# Mutants of a minibinder against a bacterial transglutaminase

The target was a transglutaminase from Alphaproteobacteria.

Target sequence: MDISIHHTTRYSYATPATHTVQHLRLTARDNAGQRIARWRVIGNGRDDLPVHTDAFGNIVRTLTMSDPHHELVVEVVGEVRTEDHAGILKGVDETMPAAMFSRTTALTAADNAIRDLATPIAPAVTKDAVDAAHQLMNRVRDAVAYVTGETDSDTTAAAALAAGAGVCQDHAHVMITAARLLGFPARYVSGYLAGEEVGEIYEASHAWAELFIDGLGWVGFDAANRVCPNERYVRIGCGLDYRGAAPIIGIRRGAGAESLTVEVAAMPMGEQNQSQDRRDLSERPNSS

Starting binder: MSIVEKIIEEIESFGVDVLIEIEVKNKKGEVVMYNPFPVTPEILKYHKKFLKKLFKTVKDGDEVEVKIRDDDGKEAILKEKYKKER

A model of the two together, with the target as the first chain:
Amino acid sequence: MDISIHHTTRYSYATPATHTVQHLRLTARDNAGQRIARWRVIGNGRDDLPVHTDAFGNIVRTLTMSDPHHELVVEVVGEVRTEDHAGILKGVDETMPAAMFSRTTALTAADNAIRDLATPIAPAVTKDAVDAAHQLMNRVRDAVAYVTGETDSDTTAAAALAAGAGVCQDHAHVMITAARLLGFPARYVSGYLAGEEVGEIYEASHAWAELFIDGLGWVGFDAANRVCPNERYVRIGCGLDYRGAAPIIGIRRGAGAESLTVEVAAMPMGEQNQSQDRRDLSERPNSS
Amino acid sequence: MSIVEKIIEEIESFGVDVLIEIEVKNKKGEVVMYNPFPVTPEILKYHKKFLKKLFKTVKDGDEVEVKIRDDDGKEAILKEKYKKER
Repeated sequence: MDISIHHTTRYSYATPATHTVQHLRLTARDNAGQRIARWRVIGNGRDDLPVHTDAFGNIVRTLTMSDPHHELVVEVVGEVRTEDHAGILKGVDETMPAAMFSRTTALTAADNAIRDLATPIAPAVTKDAVDAAHQLMNRVRDAVAYVTGETDSDTTAAAALAAGAGVCQDHAHVMITAARLLGFPARYVSGYLAGEEVGEIYEASHAWAELFIDGLGWVGFDAANRVCPNERYVRIGCGLDYRGAAPIIGIRRGAGAESLTVEVAAMPMGEQNQSQDRRDLSERPNSS
Repeated sequence: MSIVEKIIEEIESFGVDVLIEIEVKNKKGEVVMYNPFPVTPEILKYHKKFLKKLFKTVKDGDEVEVKIRDDDGKEAILKEKYKKER
């Protein structure tokens, strides 16, 4: 599937911010299921932002504004070809062993309710780990209804389960927390989910879980949609929880009230040969 | 002793899981890197490899600050102007 990404995040300040630092985990990388044709991350008109790779393998660009400013605009423009691999992640240069992704965070701390969610799955894990992961994915979605406006980025897995309501971030956190109790290394993944039809504009920012399964490696599970990621999914980055994978995170100083506008379009482009004919990749994430 | 070696020695002196925060400022005082991550002593060799790769992207004369903290609130801070390794 050929997918066009247009993602604009605009922060507007009632009084000027005097200093802003934003860390951008918005650069997609190649893997066996996705091939990047074009990718640009632009911060306030700049596409030459300082870049590094973090401990989770994410490409991180840093936008710093030291002069007074009334707005901050981050833009992603990308084209990617995707293939369905049944959620199995291959062709990624993993910098850390899977065991690193067993570590609990404040957002992924279990309580008795999450333990009760996970415990019935435990016998299935030794029998068929893939089937156990699918059972868990469905239990998470059954326990947490997809409802906007009930949670925020600081909501813990335990709080989301107690509320019984949340969005893809909350489903991913509950899935990760329960999976770690079951002995799966697990991580939070951020990315895009494209529309199903050519030209369909879809609100595309998405998050899901990856579980490390012996013999297979990392496998994606999207509890919010009850599926493993397919060719509609564009993978950007990962972390132990939302904070390690957050597309935009940072600080600002001196500003009054902030307003935020996010526009995300992940559109199927139909069958095109343009990405196959491309020989020169003039705009790629720094990989060296 | 390189900054990477100093960081590894501090982690070893803690002997427990820590959180590391690495901040780099350019010569204008602008933040160009902020890299927080957990460290587990059992996989320290992987963290050392990562730190070596990370510091290859740091420019000579940039200001580096590394904070290392355990769960009990014990903290170590390394701060220096980066010199490119030979």

All structures and binding effects described here were predicted by computation, and none was measured.

## 1. Positions 18 and 43

The first mutant carried glutamine in place of Val18 and tryptophan in place of Ile43. Val18, on the binder's first strand, grazed target Arg103, while Ile43, in a loop, rested against target Pro97 and Met100.

Computed binding went down sharply, and both mutations were dropped. No reliable bound arrangement emerged. Tryptophan may have crowded the nonpolar patch, or glutamine may have disturbed the strand.

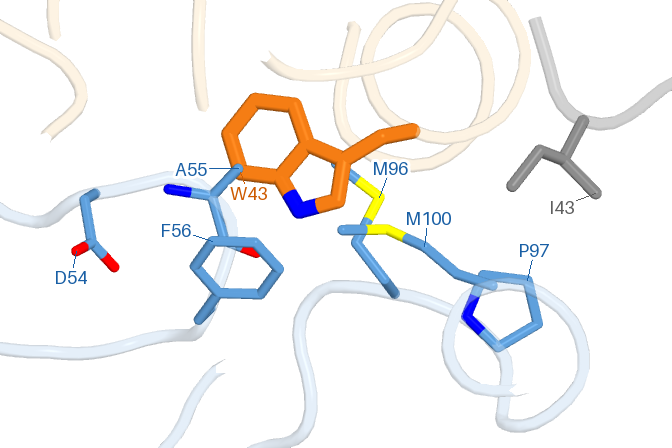
Tryptophan (orange) in place of Ile43 (gray), overlaid on the earlier pose, with target residues including Pro97 and Met100 in blue. Here and below, any dashes link polar atoms that lie close in one sampled model; only those that persist from model to model count as bonds in the text.

## 2. Position 50

Leucine was placed on the binder's second helix in place of Phe50, which lay against target Asp54, Ala55 and Met96.

Computed binding stayed about level, so the working design kept phenylalanine. Leucine reached Ala55 and Met96 but not Asp54, and several polar contacts appeared elsewhere. An aromatic ring seemed dispensable here.

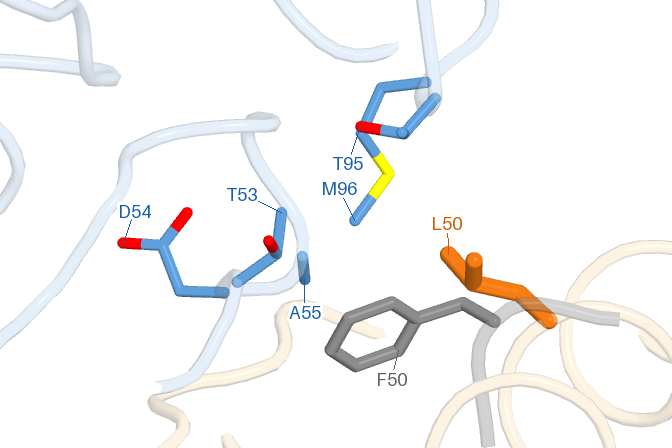
Leucine in place of Phe50, near target Asp54, Ala55 and Met96.

## 3. Position 35

This mutant had phenylalanine in place of Asn35, a second-strand residue touching target Asp54.

Computed binding went down, and asparagine stayed. The ring touched target His52 as well as Asp54, and binder Pro38 met target Phe56. Despite these added contacts, a polar amide was probably a better neighbour for the charged aspartate.

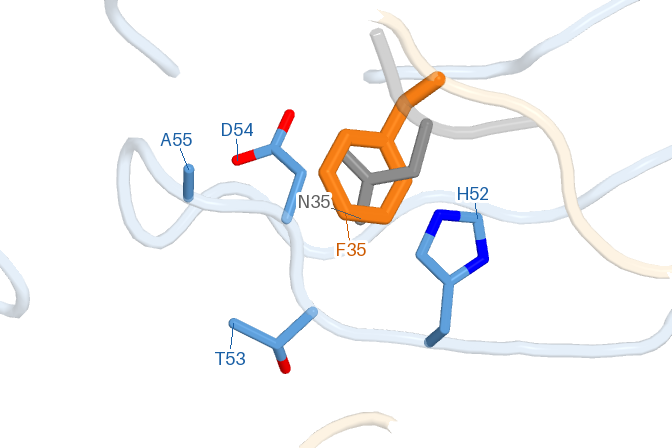
Phenylalanine in place of Asn35, near target His52 and Asp54.

## 4. Position 34

Glutamate was introduced in place of Tyr34, which leaned on target His23 from the binder's second strand.

The mutation sent computed binding far down and was discarded. The complex could not be modelled with confidence. Glutamate presumably could not replace the broad surface that tyrosine offered the histidine.

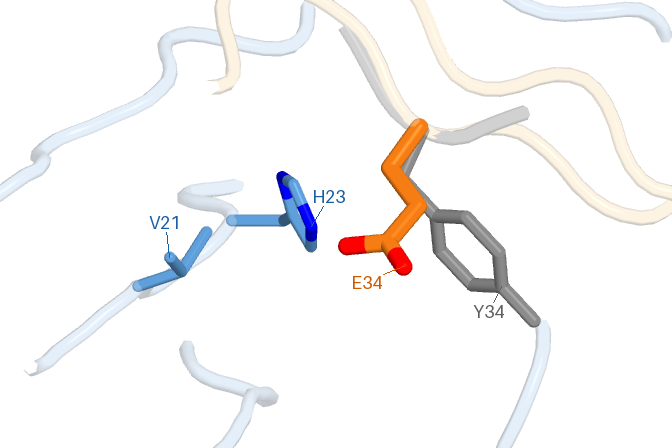
Glutamate in place of Tyr34, overlaid on the earlier pose beside target Val21 and His23.

## 5. Position 53

The second helix received arginine in place of Lys53, which only brushed target Asp93.

Computed binding went up, and this mutant became the working design. Arginine formed a salt bridge with Asp93. Since both side chains are positive, the gain likely came from arginine's longer reach and its guanidinium group, which pairs well with a carboxylate.

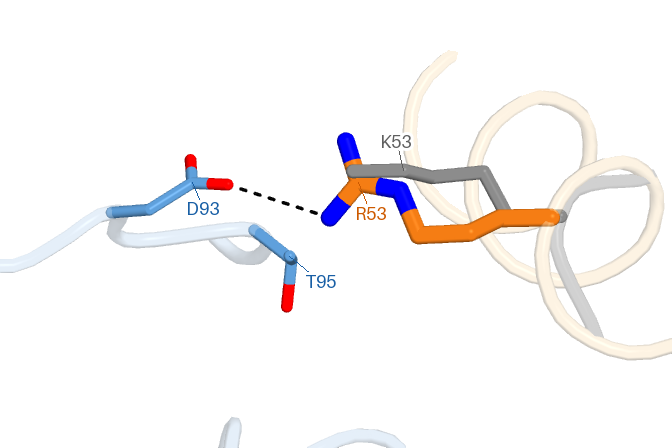
Arginine in place of Lys53, near target Asp93 and Thr95.

## 6. Position 50

This mutant carried tyrosine in place of Phe50, adding a hydroxyl to the ring that lay on target Asp54, Ala55 and Met96.

With tyrosine, computed binding went up, and the mutation was kept. The residue preserved those contacts, reached target Thr53 and Thr95, and hydrogen-bonded to the target backbone at Thr53 and Ala55. Neither the phenylalanine nor the leucine side chain could make such bonds, which plausibly explained the advantage.

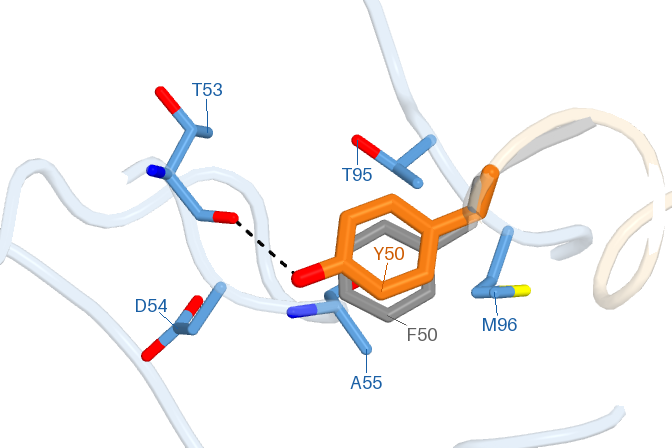
Tyrosine in place of Phe50, near target Thr53, Ala55, Thr95 and Met96.

## 7. Positions 32 and 50

Phenylalanine in place of Val32 was paired with histidine in place of Tyr50. Val32, on the second strand, touched target Pro50 and made a backbone hydrogen bond to target Thr62. Tyr50 bonded to target Thr53 and Ala55.

Computed binding went down steeply, and neither mutation was retained. No convincing complex was predicted. Phenylalanine may have been too bulky, or histidine too short to reach the target backbone, but their effects were not separated.

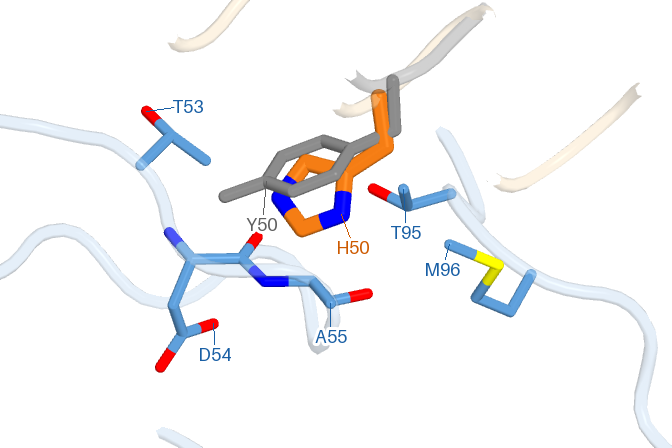
Histidine in place of Tyr50, overlaid on the earlier pose beside target Thr53, Ala55 and Met96.

## 8. Position 34

Arginine was tested in place of Tyr34, the strand residue lying against target His23.

Computed binding went down by a wide margin, so tyrosine remained. The binder's placement became uncertain. With both charges now disfavoured, the likeliest common cause was loss of the ring against the histidine.

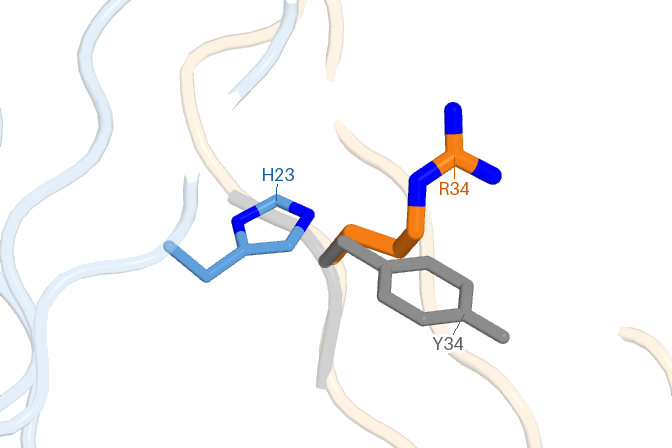
Arginine in place of Tyr34, overlaid on the earlier pose beside target His23.

## 9. Position 46

This mutant had phenylalanine in place of Tyr46, a second-helix residue resting on target Pro97.

Computed binding was essentially unchanged, and the mutation was not adopted. Phenylalanine met the same proline, suggesting that the hydroxyl contributed little.

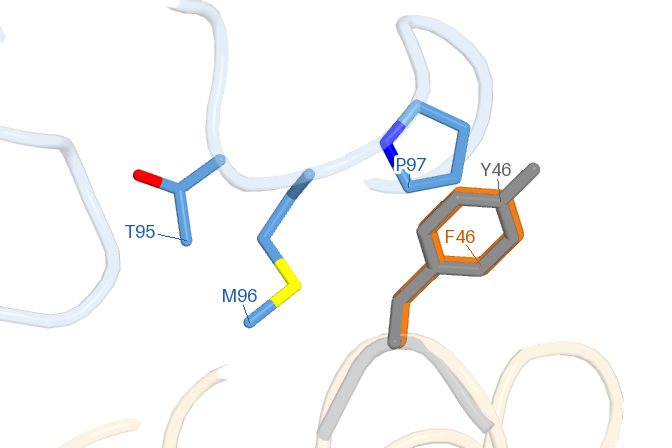
Phenylalanine in place of Tyr46, near target Met96 and Pro97.

## 10. Position 31

Glutamine was put in place of Val31, a loop residue that touched target Val21 and formed a backbone hydrogen bond with target Thr64.

Computed binding went far down, and the working design kept valine. No dependable pose was found. A longer, polar side chain probably suited Val21 poorly and may have unsettled the backbone bond.

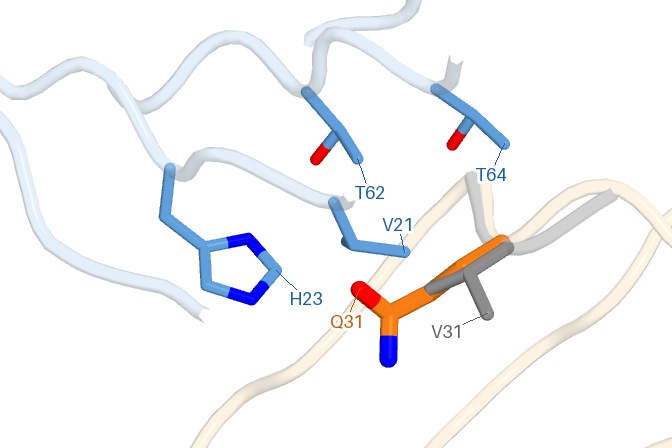
Glutamine in place of Val31, overlaid on the earlier pose beside target Val21 and Thr64.

## 11. Positions 19 and 46

This mutant combined glutamate in place of Leu19 with leucine in place of Tyr46. Leu19, on the first strand, had no consistent target contact, while Tyr46 sat on target Pro97.

Computed binding went up, and both mutations entered the working design. Leu46 still met Pro97, and Glu19 grazed target Arg103. Salt bridges appeared from binder Asp17 to target Arg103 and from binder Glu30 to target Arg46, while a few other contacts lapsed. Extra negative charge near Arg103 may have helped, although neither mutation was tested alone.

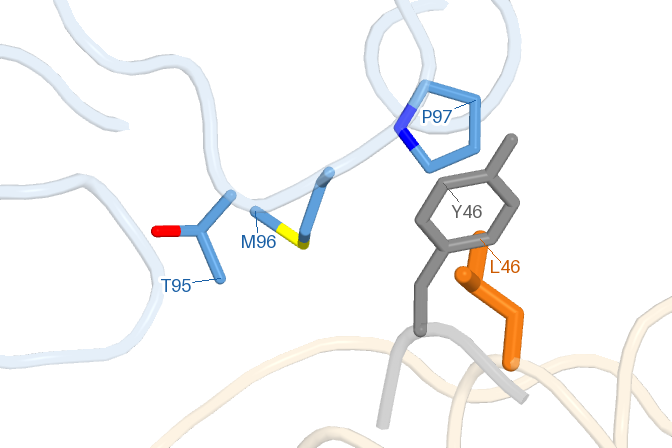
Leucine in place of Tyr46, near target Met96 and Pro97.

## 12. Position 32

The second strand received glutamine in place of Val32, which touched target Pro50 and now made a backbone hydrogen bond to target His52.

This drove computed binding down sharply, and valine was kept. The prediction gave no trustworthy complex. Valine favours strand geometry and offers proline a compact nonpolar surface, and glutamine likely weakened both features.

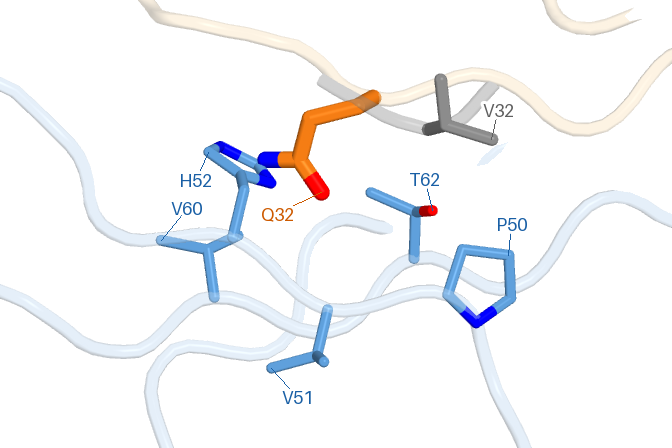
Glutamine in place of Val32, overlaid on the earlier pose beside target Pro50 and His52.

## 13. Positions 30 and 36

Aspartate in place of Glu30 accompanied glutamate in place of Pro36. Glu30, in a loop, formed a salt bridge with target Arg46, and Pro36, on the second strand, lightly touched target Phe56.

Computed binding went down greatly, and the pair was rejected. Glu36 gained a salt bridge to target Arg243, but Asp30 lost Arg46 and merely brushed target Thr64. Binder Val32 also lost its backbone bond to target His52. The shorter acid, the loss of proline's rigidity, or both may have been responsible.

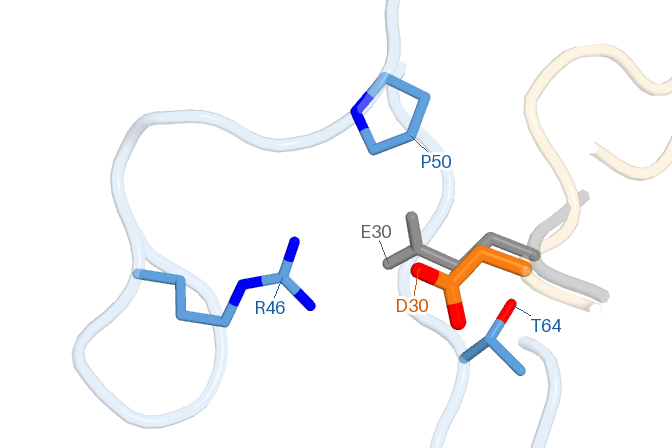
Aspartate in place of Glu30, with target Arg46, Pro50 and Thr64.

## 14. Positions 33 and 34

This mutant carried isoleucine in place of Met33 and threonine in place of Tyr34, both on the second strand. Met33 lay on target His52, while Tyr34 touched target His23 and made a backbone bond to His52.

Computed binding went down heavily, leaving the working design as it was. Both new residues kept the same partners, and contacts elsewhere shifted little, so these did not explain the loss. The branched replacements may have covered the histidines less fully.

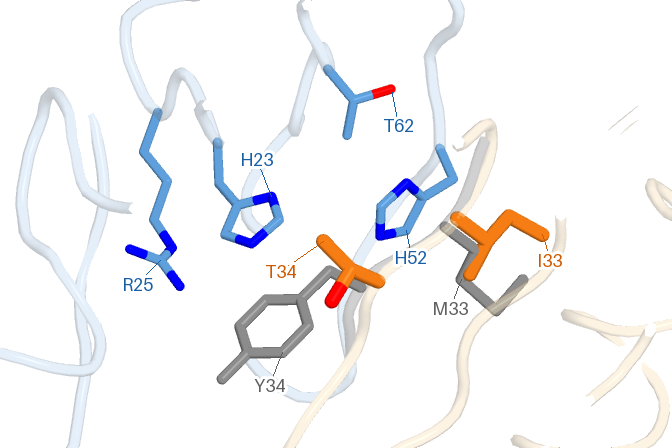
Isoleucine in place of Met33 and threonine in place of Tyr34, near target His23 and His52.

## The best design and what the target favoured

The best design was mutant 11, carrying Glu19, Leu46, Tyr50 and Arg53. Its computed binding was far above that of the starting binder, and its interface was predicted with confidence.

Final binder: MSIVEKIIEEIESFGVDVEIEIEVKNKKGEVVMYNPFPVTPEILKLHKKYLKRLFKTVKDGDEVEVKIRDDDGKEAILKEKYKKER

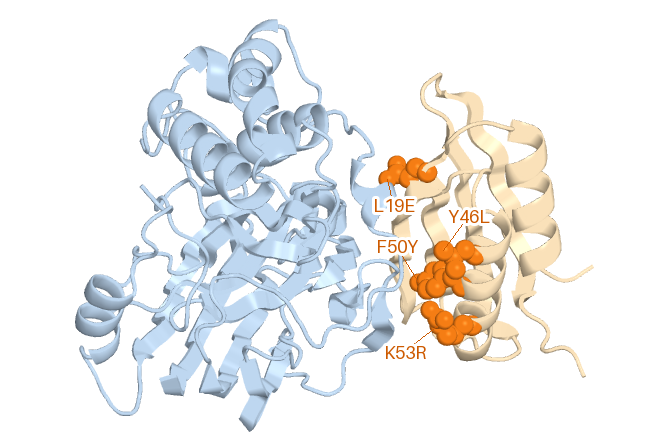
The final complex, with the target pale blue, the binder pale orange and side chains that differ from the start as orange spheres.

The predictions favoured a binder whose residues 31 to 39 lay along the target, with backbone hydrogen bonds to target His52, Thr62, Thr64 and Arg103. The preferred side chains were compact and nonpolar at binder positions 31 and 32, aromatic at 34 against target His23, and small and polar at 35 beside target Asp54.

Around target Pro97 and Met100, the favoured design used isoleucine at 43 and leucine at 46. Tyrosine did best at 50, where it retained its bond to the backbone of target Ala55. Binder Asp17 and Glu30 paired with target arginines, and arginine was preferred at 53, although its salt bridge was not among the final contacts.

The predictions argued against charge at 34, glutamine at 31 or 32, and phenylalanine at 35. Large rings at 32 or 43, histidine at 50, a shorter acid at 30, glutamate at 36, and branched residues at 33 and 34 were also suspect, but each was tested only alongside another mutation.